The target was a LysR family transcriptional regulator from Actinomycetes.

Target sequence: MLWERTEVQTFLALAEELHFGRVAERLGLTTGRISQTIKKLERRIGAPLFERTSRQVSLTPLGRDLAADLAPLAQGMDEAVRRAVDPPACCGRDSSGRRPDSSSSRASKCSAGATPTAG

Starting binder sequence: MPPELERKVDRWGRAIARRVRRAARARGWDDDQQESLSIVVLTSFWKFIPRNPNAPEITDAAMDREIRRLVRAGVRELEALQ

Modelled complex:
Amino acid sequence: MLWERTEVQTFLALAEELHFGRVAERLGLTTGRISQTIKKLERRIGAPLFERTSRQVSLTPLGRDLAADLAPLAQGMDEAVRRAVDPPACCGRDSSGRRPDSSSSRASKCSAGATPTAG
Amino acid sequence: MPPELERKVDRWGRAIARRVRRAARARGWDDDQQESLSIVVLTSFWKFIPRNPNAPEITDAAMDREIRRLVRAGVRELEALQ
């Protein structure tokens, strides 16, 4: 099941705002487009992600769980792209557990997946 | 929200639901399309509800006219997406 980036963005924005009008303003879209996007996602999943009354919008349990799972993944994707464009100064990759010290001549530990001495 | 405005909003919400159902039925729309129309109309409706107790002199007749306008606009918006 493939979701477009705008579909994920729309879903997470609505999960955060719980208000179609504020999502529309935030994303520069009409409320109709936002609603159609959400209904399309719900059809693909086969279950509702949101409930609404005349007064309010809320997440279903499924929608809440999905938002909790997707939000950090969407952030991680943005962070990864940002790092590729503007690599951090050797701070963010120590999560590999590898000590960064001894070989100061090797900068590969500062670039996620790059070998600065590849040549 | 003042109790009088709250009762008006409840009445107007039910009128919205009724008119949305009628508009969707007239067009052969399914439950998802009907719900989308309800969302579009309710979102616009909440933009114009006064929050100041001294502002709400909107009669039911005036609000019914506005609801009909909002439903027509919502239908056009959704048809443009199809």

Every structure here was computed rather than measured, and each effect on binding is likewise a prediction, based on how a model judged the interface.

## Design 1: position 43

Binder threonine 43 was changed to leucine. The threonine, in the second helix, rested against the target's Thr31. The modelled interface deteriorated sharply, and the starting design remained the incumbent. The variant could not be placed reliably on the target, so its contacts are unknown. Leucine is larger and lacks a hydroxyl, and the space beside Thr31 may have been too tight for it.

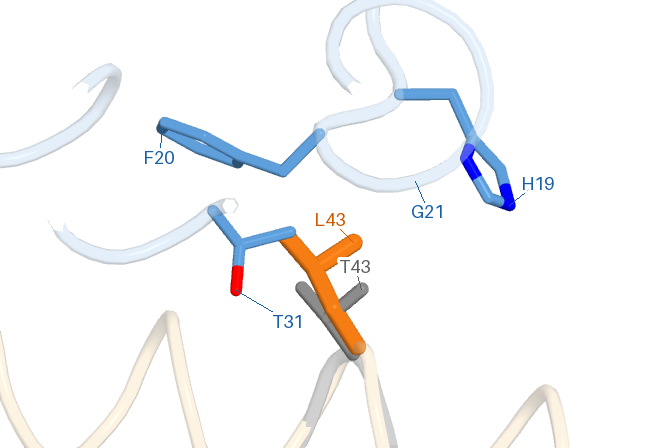
Threonine 43 to leucine, overlaid on the earlier pose near target Phe20 and Thr31, with the old side chain gray, the new one orange and target residues blue. In every panel, a dashed line is a polar contact in that particular model; only those that persist from model to model count as bonds in the text.

## Design 2: position 77

Glutamate 77, in the binder's third helix, became valine. It had hydrogen-bonded to target Thr30 and to the backbone of Gly32. A large deterioration of the modelled interface followed, with no dependable binding position. Valine's side chain cannot form hydrogen bonds, so the mutation probably removed a polar anchor.

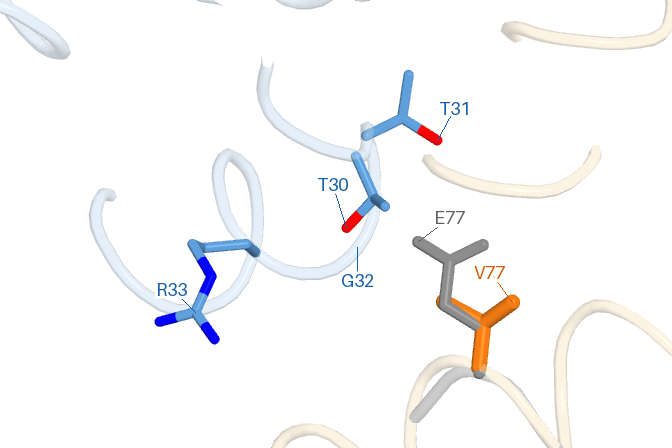
Glutamate 77 to valine, overlaid on the earlier pose beside target Thr30 and Gly32.

## Design 3: position 78

The neighboring binder residue, leucine 78, was mutated to threonine. The leucine lay against target Gly32. The modelled interface got much worse, and no trustworthy arrangement of the complex emerged. Glycine leaves a helix surface exposed for a nonpolar side chain to cover, and threonine was plausibly too short and polar to do so.

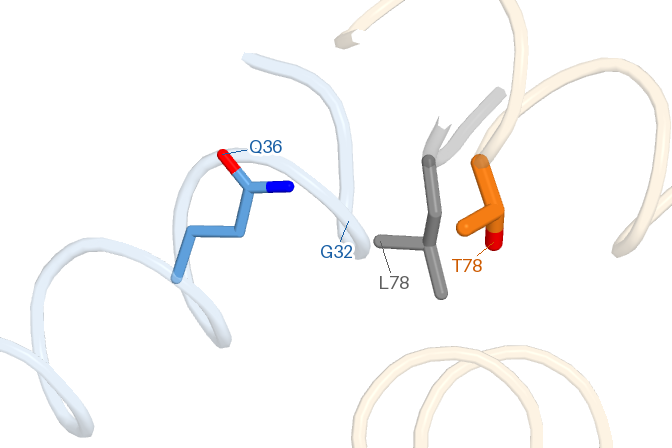
Leucine 78 to threonine, with target Gly32 and Gln36.

## Design 4: position 33

Glutamine 33, in the binder's second helix, had no consistent contact with the target and was changed to leucine. The modelled interface improved, making this the new incumbent. Leu33 only grazed target Gln36, but binder Ser36 gained a hydrogen bond to that same residue. The benefit may therefore have been indirect, with the leucine helping this stretch of helix settle against the target.

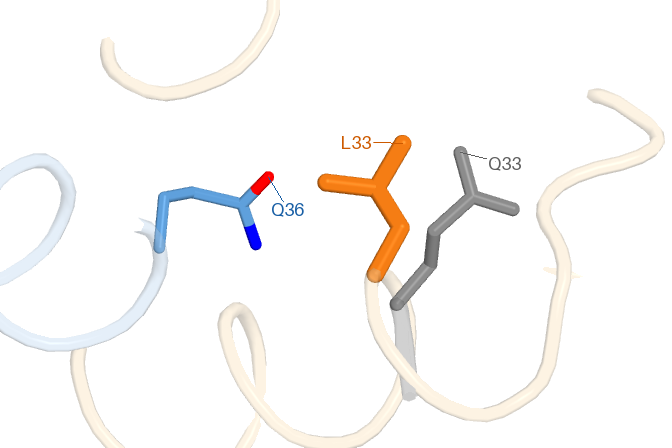
Glutamine 33 to leucine, with target Gln36.

## Design 5: position 39

On the incumbent, now carrying Leu33, isoleucine 39 was changed to leucine. This second-helix residue nestled against target Phe20, Ser35 and Arg52. The modelled interface deteriorated, and the mutation was dropped. Leu39 still met Phe20 and Ser35 but traded Arg52 for Thr31. The two side chains are the same size, so the likely cause was leucine's different branching, which directed its bulk away from Arg52.

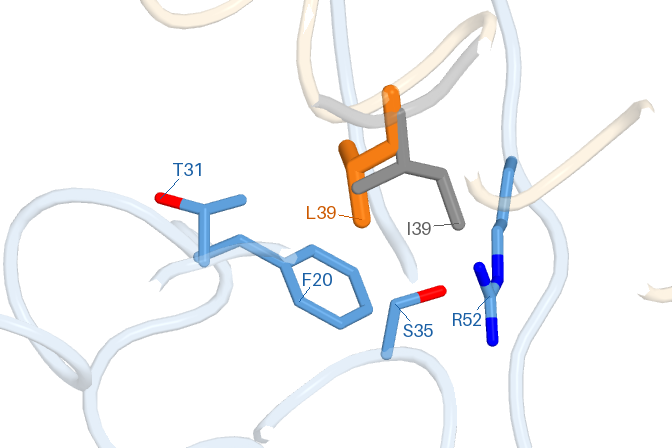
Isoleucine 39 to leucine, among target Phe20, Thr31, Ser35 and Arg52.

## Design 6: position 77

Binder glutamate 77 was shortened to aspartate. In the incumbent, the glutamate leaned on target Thr30 and hydrogen-bonded to both it and the Gly32 backbone. The result was a poorer modelled interface. Asp77 kept the bond to Gly32 but lost Thr30 altogether. Since the charge was unchanged, glutamate's extra carbon seems to have provided the reach needed to engage both residues.

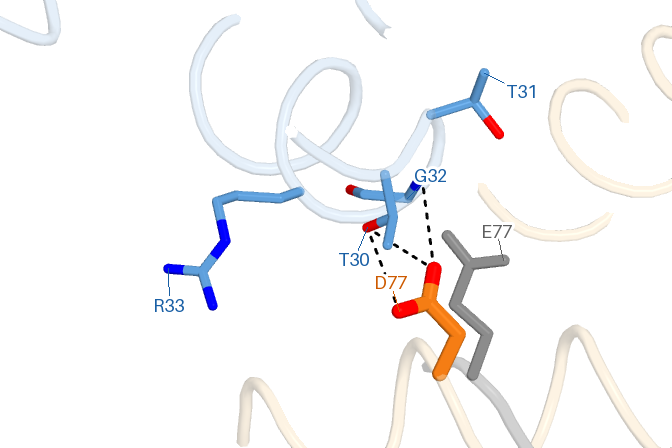
Glutamate 77 to aspartate, with target Thr30 and Gly32.

## Design 7: position 32

Aspartate 32, in the binder's second helix, became glutamine. It had lain against target Lys39 and formed salt bridges with Lys39 and Arg43. The modelled interface deteriorated, so the incumbent stood.

Gln32 touched both residues and hydrogen-bonded to Arg43, but a neutral amide cannot make salt bridges. Elsewhere, binder Glu35 lost its bridge to Lys39 and Glu77 stopped leaning on Thr30, while Trp46 gained contact with target Ser54. This positively charged patch apparently preferred an acid.

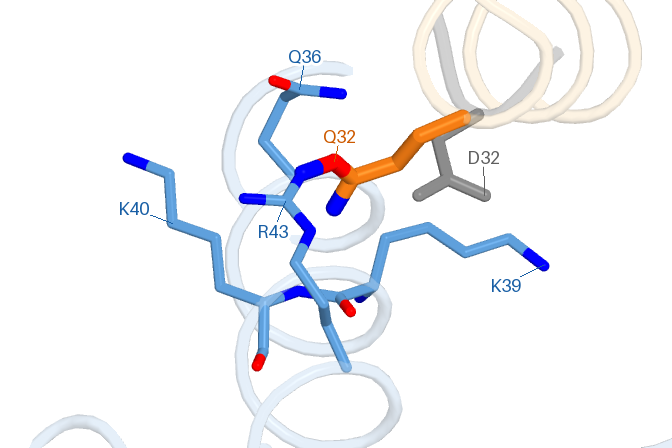
Aspartate 32 to glutamine, facing target Lys39 and Arg43.

## Design 8: position 77

Here binder glutamate 77 was changed to isoleucine, replacing the side chain that touched target Thr30 and hydrogen-bonded to Thr30 and Gly32. The modelled interface deteriorated badly, leaving the binder's placement uncertain. As with valine, a branched hydrocarbon had nothing to offer those polar groups, and the added nonpolar surface evidently did not compensate.

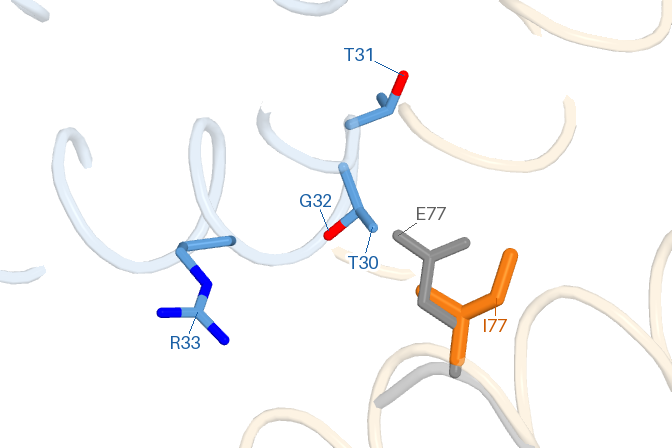
Glutamate 77 to isoleucine, overlaid on the earlier pose near target Thr30 and Gly32.

## Design 9: position 40

Valine 40 was mutated to histidine. Like Thr43 a turn further along the binder's second helix, the valine sat against target Thr31. This gave a far poorer modelled interface and no convincing docked structure. A bulky, polar ring probably did not fit, echoing the result of enlarging position 43.

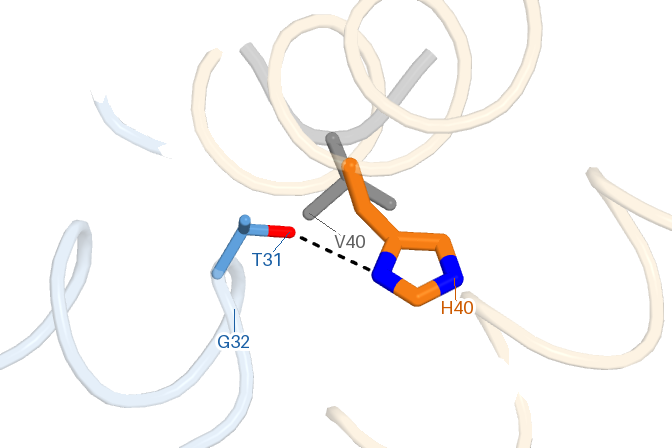
Valine 40 to histidine, with target Thr31 and Gly32.

## Design 10: position 6

In the binder's first helix, glutamate 6 became valine. The glutamate only brushed target Arg55 in the incumbent. The modelled interface deteriorated greatly. Val6 made no lasting contact with the target, but losing so faint a touch hardly explains the size of the effect. Attraction between the acid and the arginine may have mattered even without close contact.

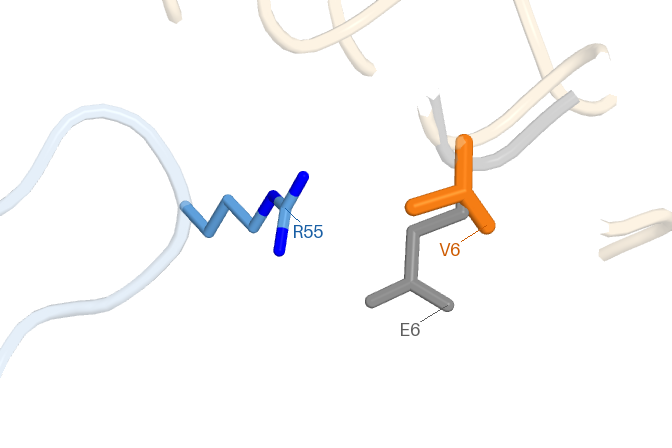
Glutamate 6 to valine, with target Arg55.

## Design 11: position 6

Binder glutamate 6, with its light touch on target Arg55, was next changed to tyrosine. Again the modelled interface was much worse than the incumbent's. Tyr6 just reached Arg55, and the binder shifted on the target. A small and a large neutral residue had both fared poorly, which suggested that charge counted for more than size here.

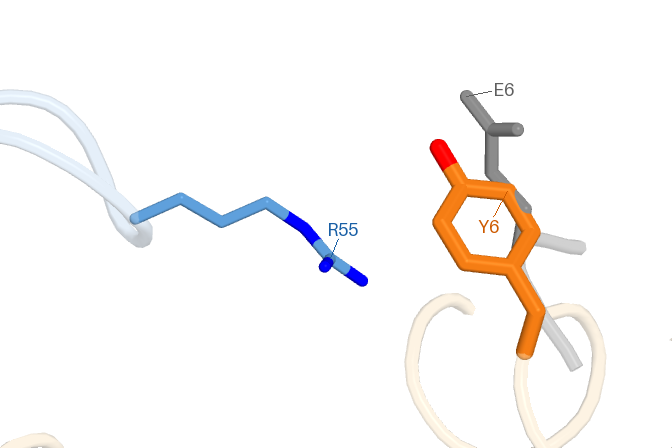
Glutamate 6 to tyrosine, with target Arg55.

## Design 12: position 77

This design changed binder glutamate 77, the hydrogen-bonding partner of target Thr30 and Gly32, to threonine. The modelled interface suffered a steep deterioration, and the binder found no reliable position. Threonine can hydrogen-bond, but it is short and uncharged, so polarity alone did not appear to be enough.

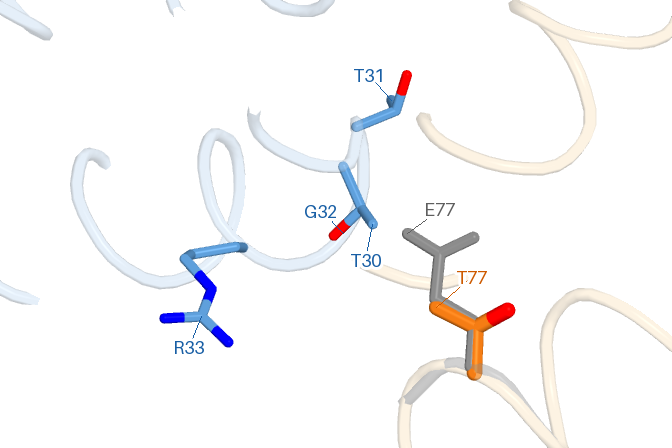
Glutamate 77 to threonine, overlaid on the earlier pose beside target Thr30 and Gly32.

## Design 13: position 39

Binder isoleucine 39, seated against target Phe20, Ser35 and Arg52, was mutated to tyrosine. The modelled interface deteriorated by a wide margin. Tyr39 retained Phe20 and Arg52 but no longer touched Ser35. The contacts alone do not account for so large a drop; the rigid ring may have been too bulky for this central site.

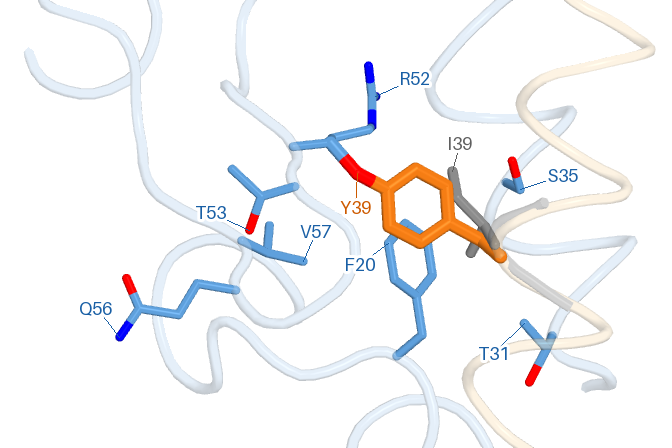
Isoleucine 39 to tyrosine, among target Phe20, Thr31, Ser35 and Arg52.

## Design 14: position 42

Leucine 42, in the binder's second helix, was changed to phenylalanine. The leucine touched Ser54 in a target loop. An improved modelled interface made this design the incumbent, with Phe42 joining Leu33.

Phe42 also lay against Ser54. Elsewhere, binder Glu6 gained a salt bridge to target Arg55 and binder Ser36 drew close to target Gln36, although binder Glu35 lost its bridge to Arg52. The broader ring may have fitted the loop better and slightly reseated the binder.

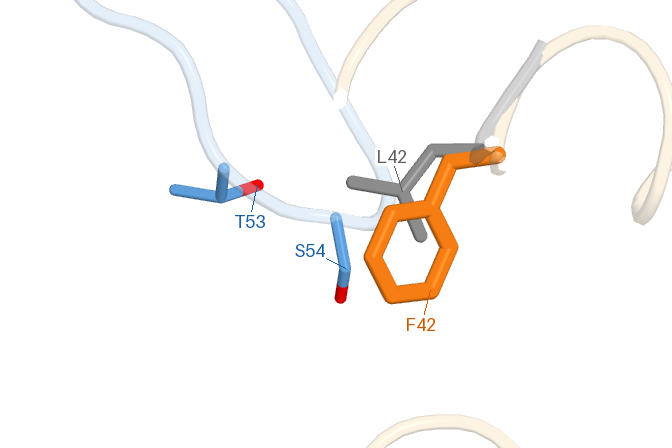
Leucine 42 to phenylalanine, beside target Thr53 and Ser54.

## Design 15: position 81

Near the end of the binder's third helix, leucine 81 became isoleucine. In the incumbent it contacted target Arg33. The modelled interface was essentially unchanged, and the leucine stayed. Ile81 touched Gly32 as well as Arg33, and binder Glu35 regained its bridge to target Arg52, while binder Ser36 lost its close packing with Gln36. These small shifts presumably balanced out.

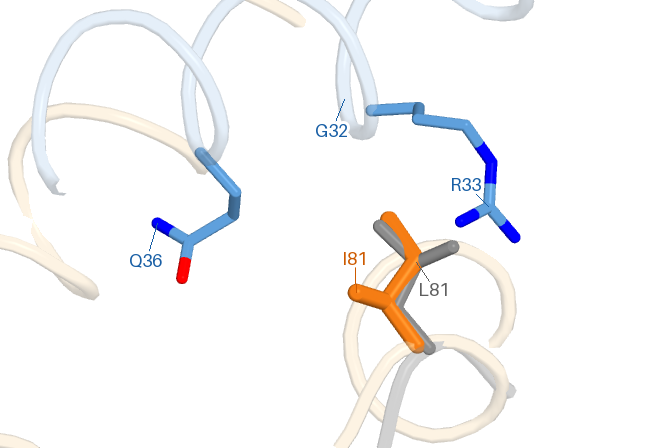
Leucine 81 to isoleucine, with target Gly32, Arg33 and Gln36.

## Design 16: position 13

Glycine 13, in the binder's first helix, was mutated to leucine. It had made no regular contact with the target. The modelled interface improved, and Leu13 was carried forward in the new incumbent alongside Leu33 and Phe42. The new side chain reached target Ser54 and Arg55, probably filling empty space beside that loop. Leucine also favors helices far more than glycine does, which may have steadied the binder.

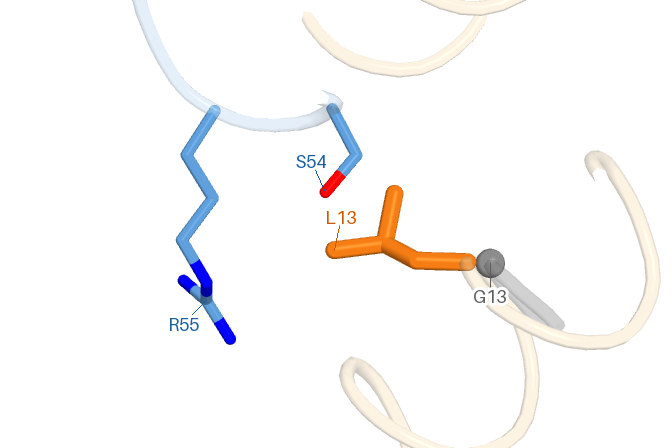
Glycine 13 to leucine, with target Ser54 and Arg55.

## Design 17: position 77

On this incumbent, binder glutamate 77 was changed to arginine. The glutamate still rested on target Thr30 and hydrogen-bonded to it and to Gly32. The modelled interface deteriorated severely, with no credible placement of the binder. Arginine donates hydrogen bonds where glutamate accepts them, and its positive charge was probably unwelcome near target Arg33.

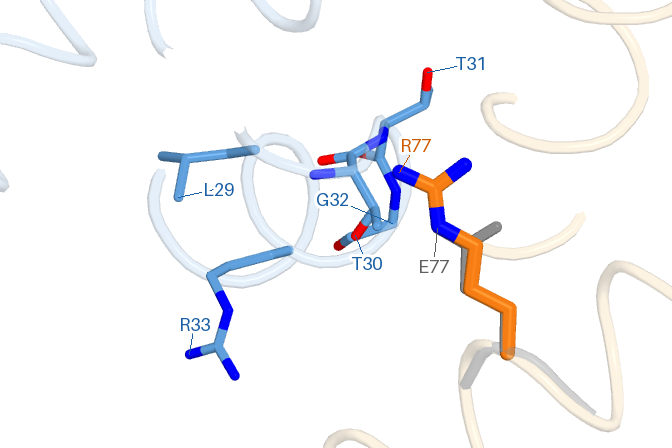
Glutamate 77 to arginine, overlaid on the earlier pose near target Thr30, Gly32 and Arg33.

## Design 18: position 39

Binder isoleucine 39, still against target Phe20, Ser35 and Arg52, became methionine. The modelled interface held roughly level, and the incumbent was kept. Met39 contacted Phe20 and Arg52 but not Ser35, and binder Thr43 lost touch with target Thr31. Tyrosine had reached the same target residues and fared far worse, so the Ser35 contact was seemingly not decisive. Methionine's slim, flexible chain probably adapted where a ring could not.

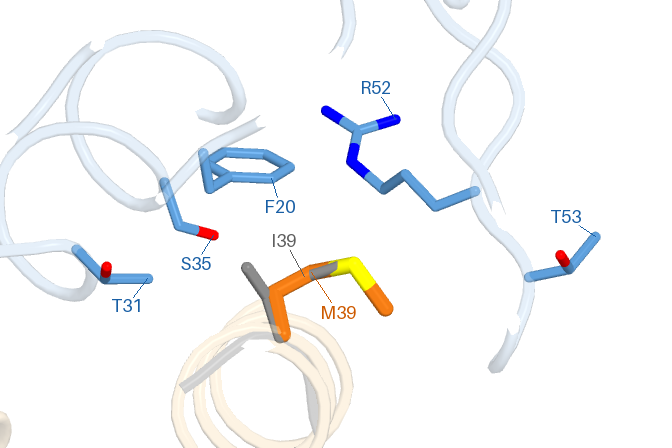
Isoleucine 39 to methionine, among target Phe20, Thr31, Ser35 and Arg52.

## Design 19: position 77

Binder glutamate 77, hydrogen-bonded to target Thr30 and the Gly32 backbone, was mutated to tryptophan. Compared with the incumbent, the modelled interface was far worse, and the complex could not be predicted with confidence. The large indole ring probably crowded the site while offering no substitute for the carboxylate.

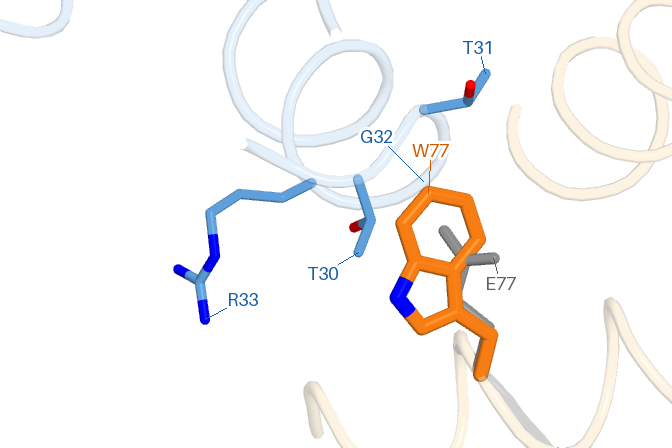
Glutamate 77 to tryptophan, overlaid on the earlier pose beside target Thr30 and Gly32.

## The best design and what the predictions favored

Design 16 was the best overall, combining glutamine 33 to leucine, leucine 42 to phenylalanine and glycine 13 to leucine. Its interface was confidently predicted and much improved over the start.

Final binder sequence: MPPELERKVDRWLRAIARRVRRAARARGWDDDLQESLSIVVFTSFWKFIPRNPNAPEITDAAMDREIRRLVRAGVRELEALQ

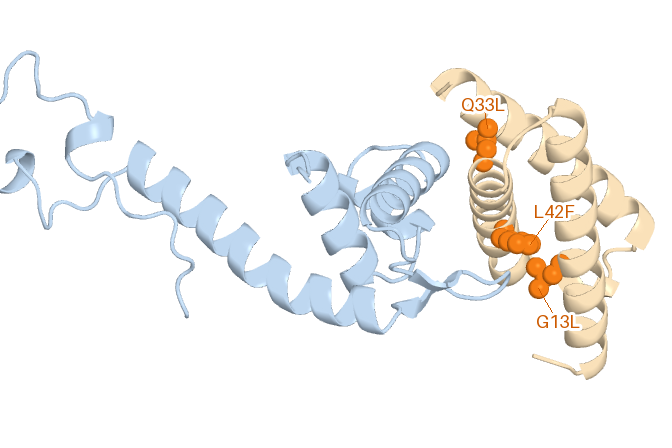
The final complex, with the target pale blue, the binder pale orange and the side chains that differ from the start as orange spheres.

The predictions favored acids at several polar sites. Binder Glu77, bonded to target Thr30 and Gly32, beat every replacement, and only aspartate avoided a large loss. Binder Asp32 did better than a neutral amide against target Lys39 and Arg43. Position 6 preferred glutamate too, although its contact with Arg55 did not persist in the final model. Binder Asp10 and Glu35, never mutated, bridged to target Arg55 and Lys39 respectively.

In the center, the predictions favored a close fit: isoleucine or methionine at binder position 39 against target Phe20 and Arg52, small residues at 40 and 43 against Thr31, and leucine at 78 over Gly32. Position 81 accepted leucine or isoleucine.

Room for larger nonpolar side chains appeared along the target's Ser54 and Arg55 loop, where binder Leu13 and Phe42 joined Trp46, itself hydrogen-bonded to the Ser54 backbone. Leucine was also favored at binder position 33, near target Gln36. The changes to avoid, by these predictions, were removing the acids at 6, 32 or 77, shortening Glu77, putting leucine or tyrosine at 39, swapping Leu78 for a small polar residue, and crowding target Thr31.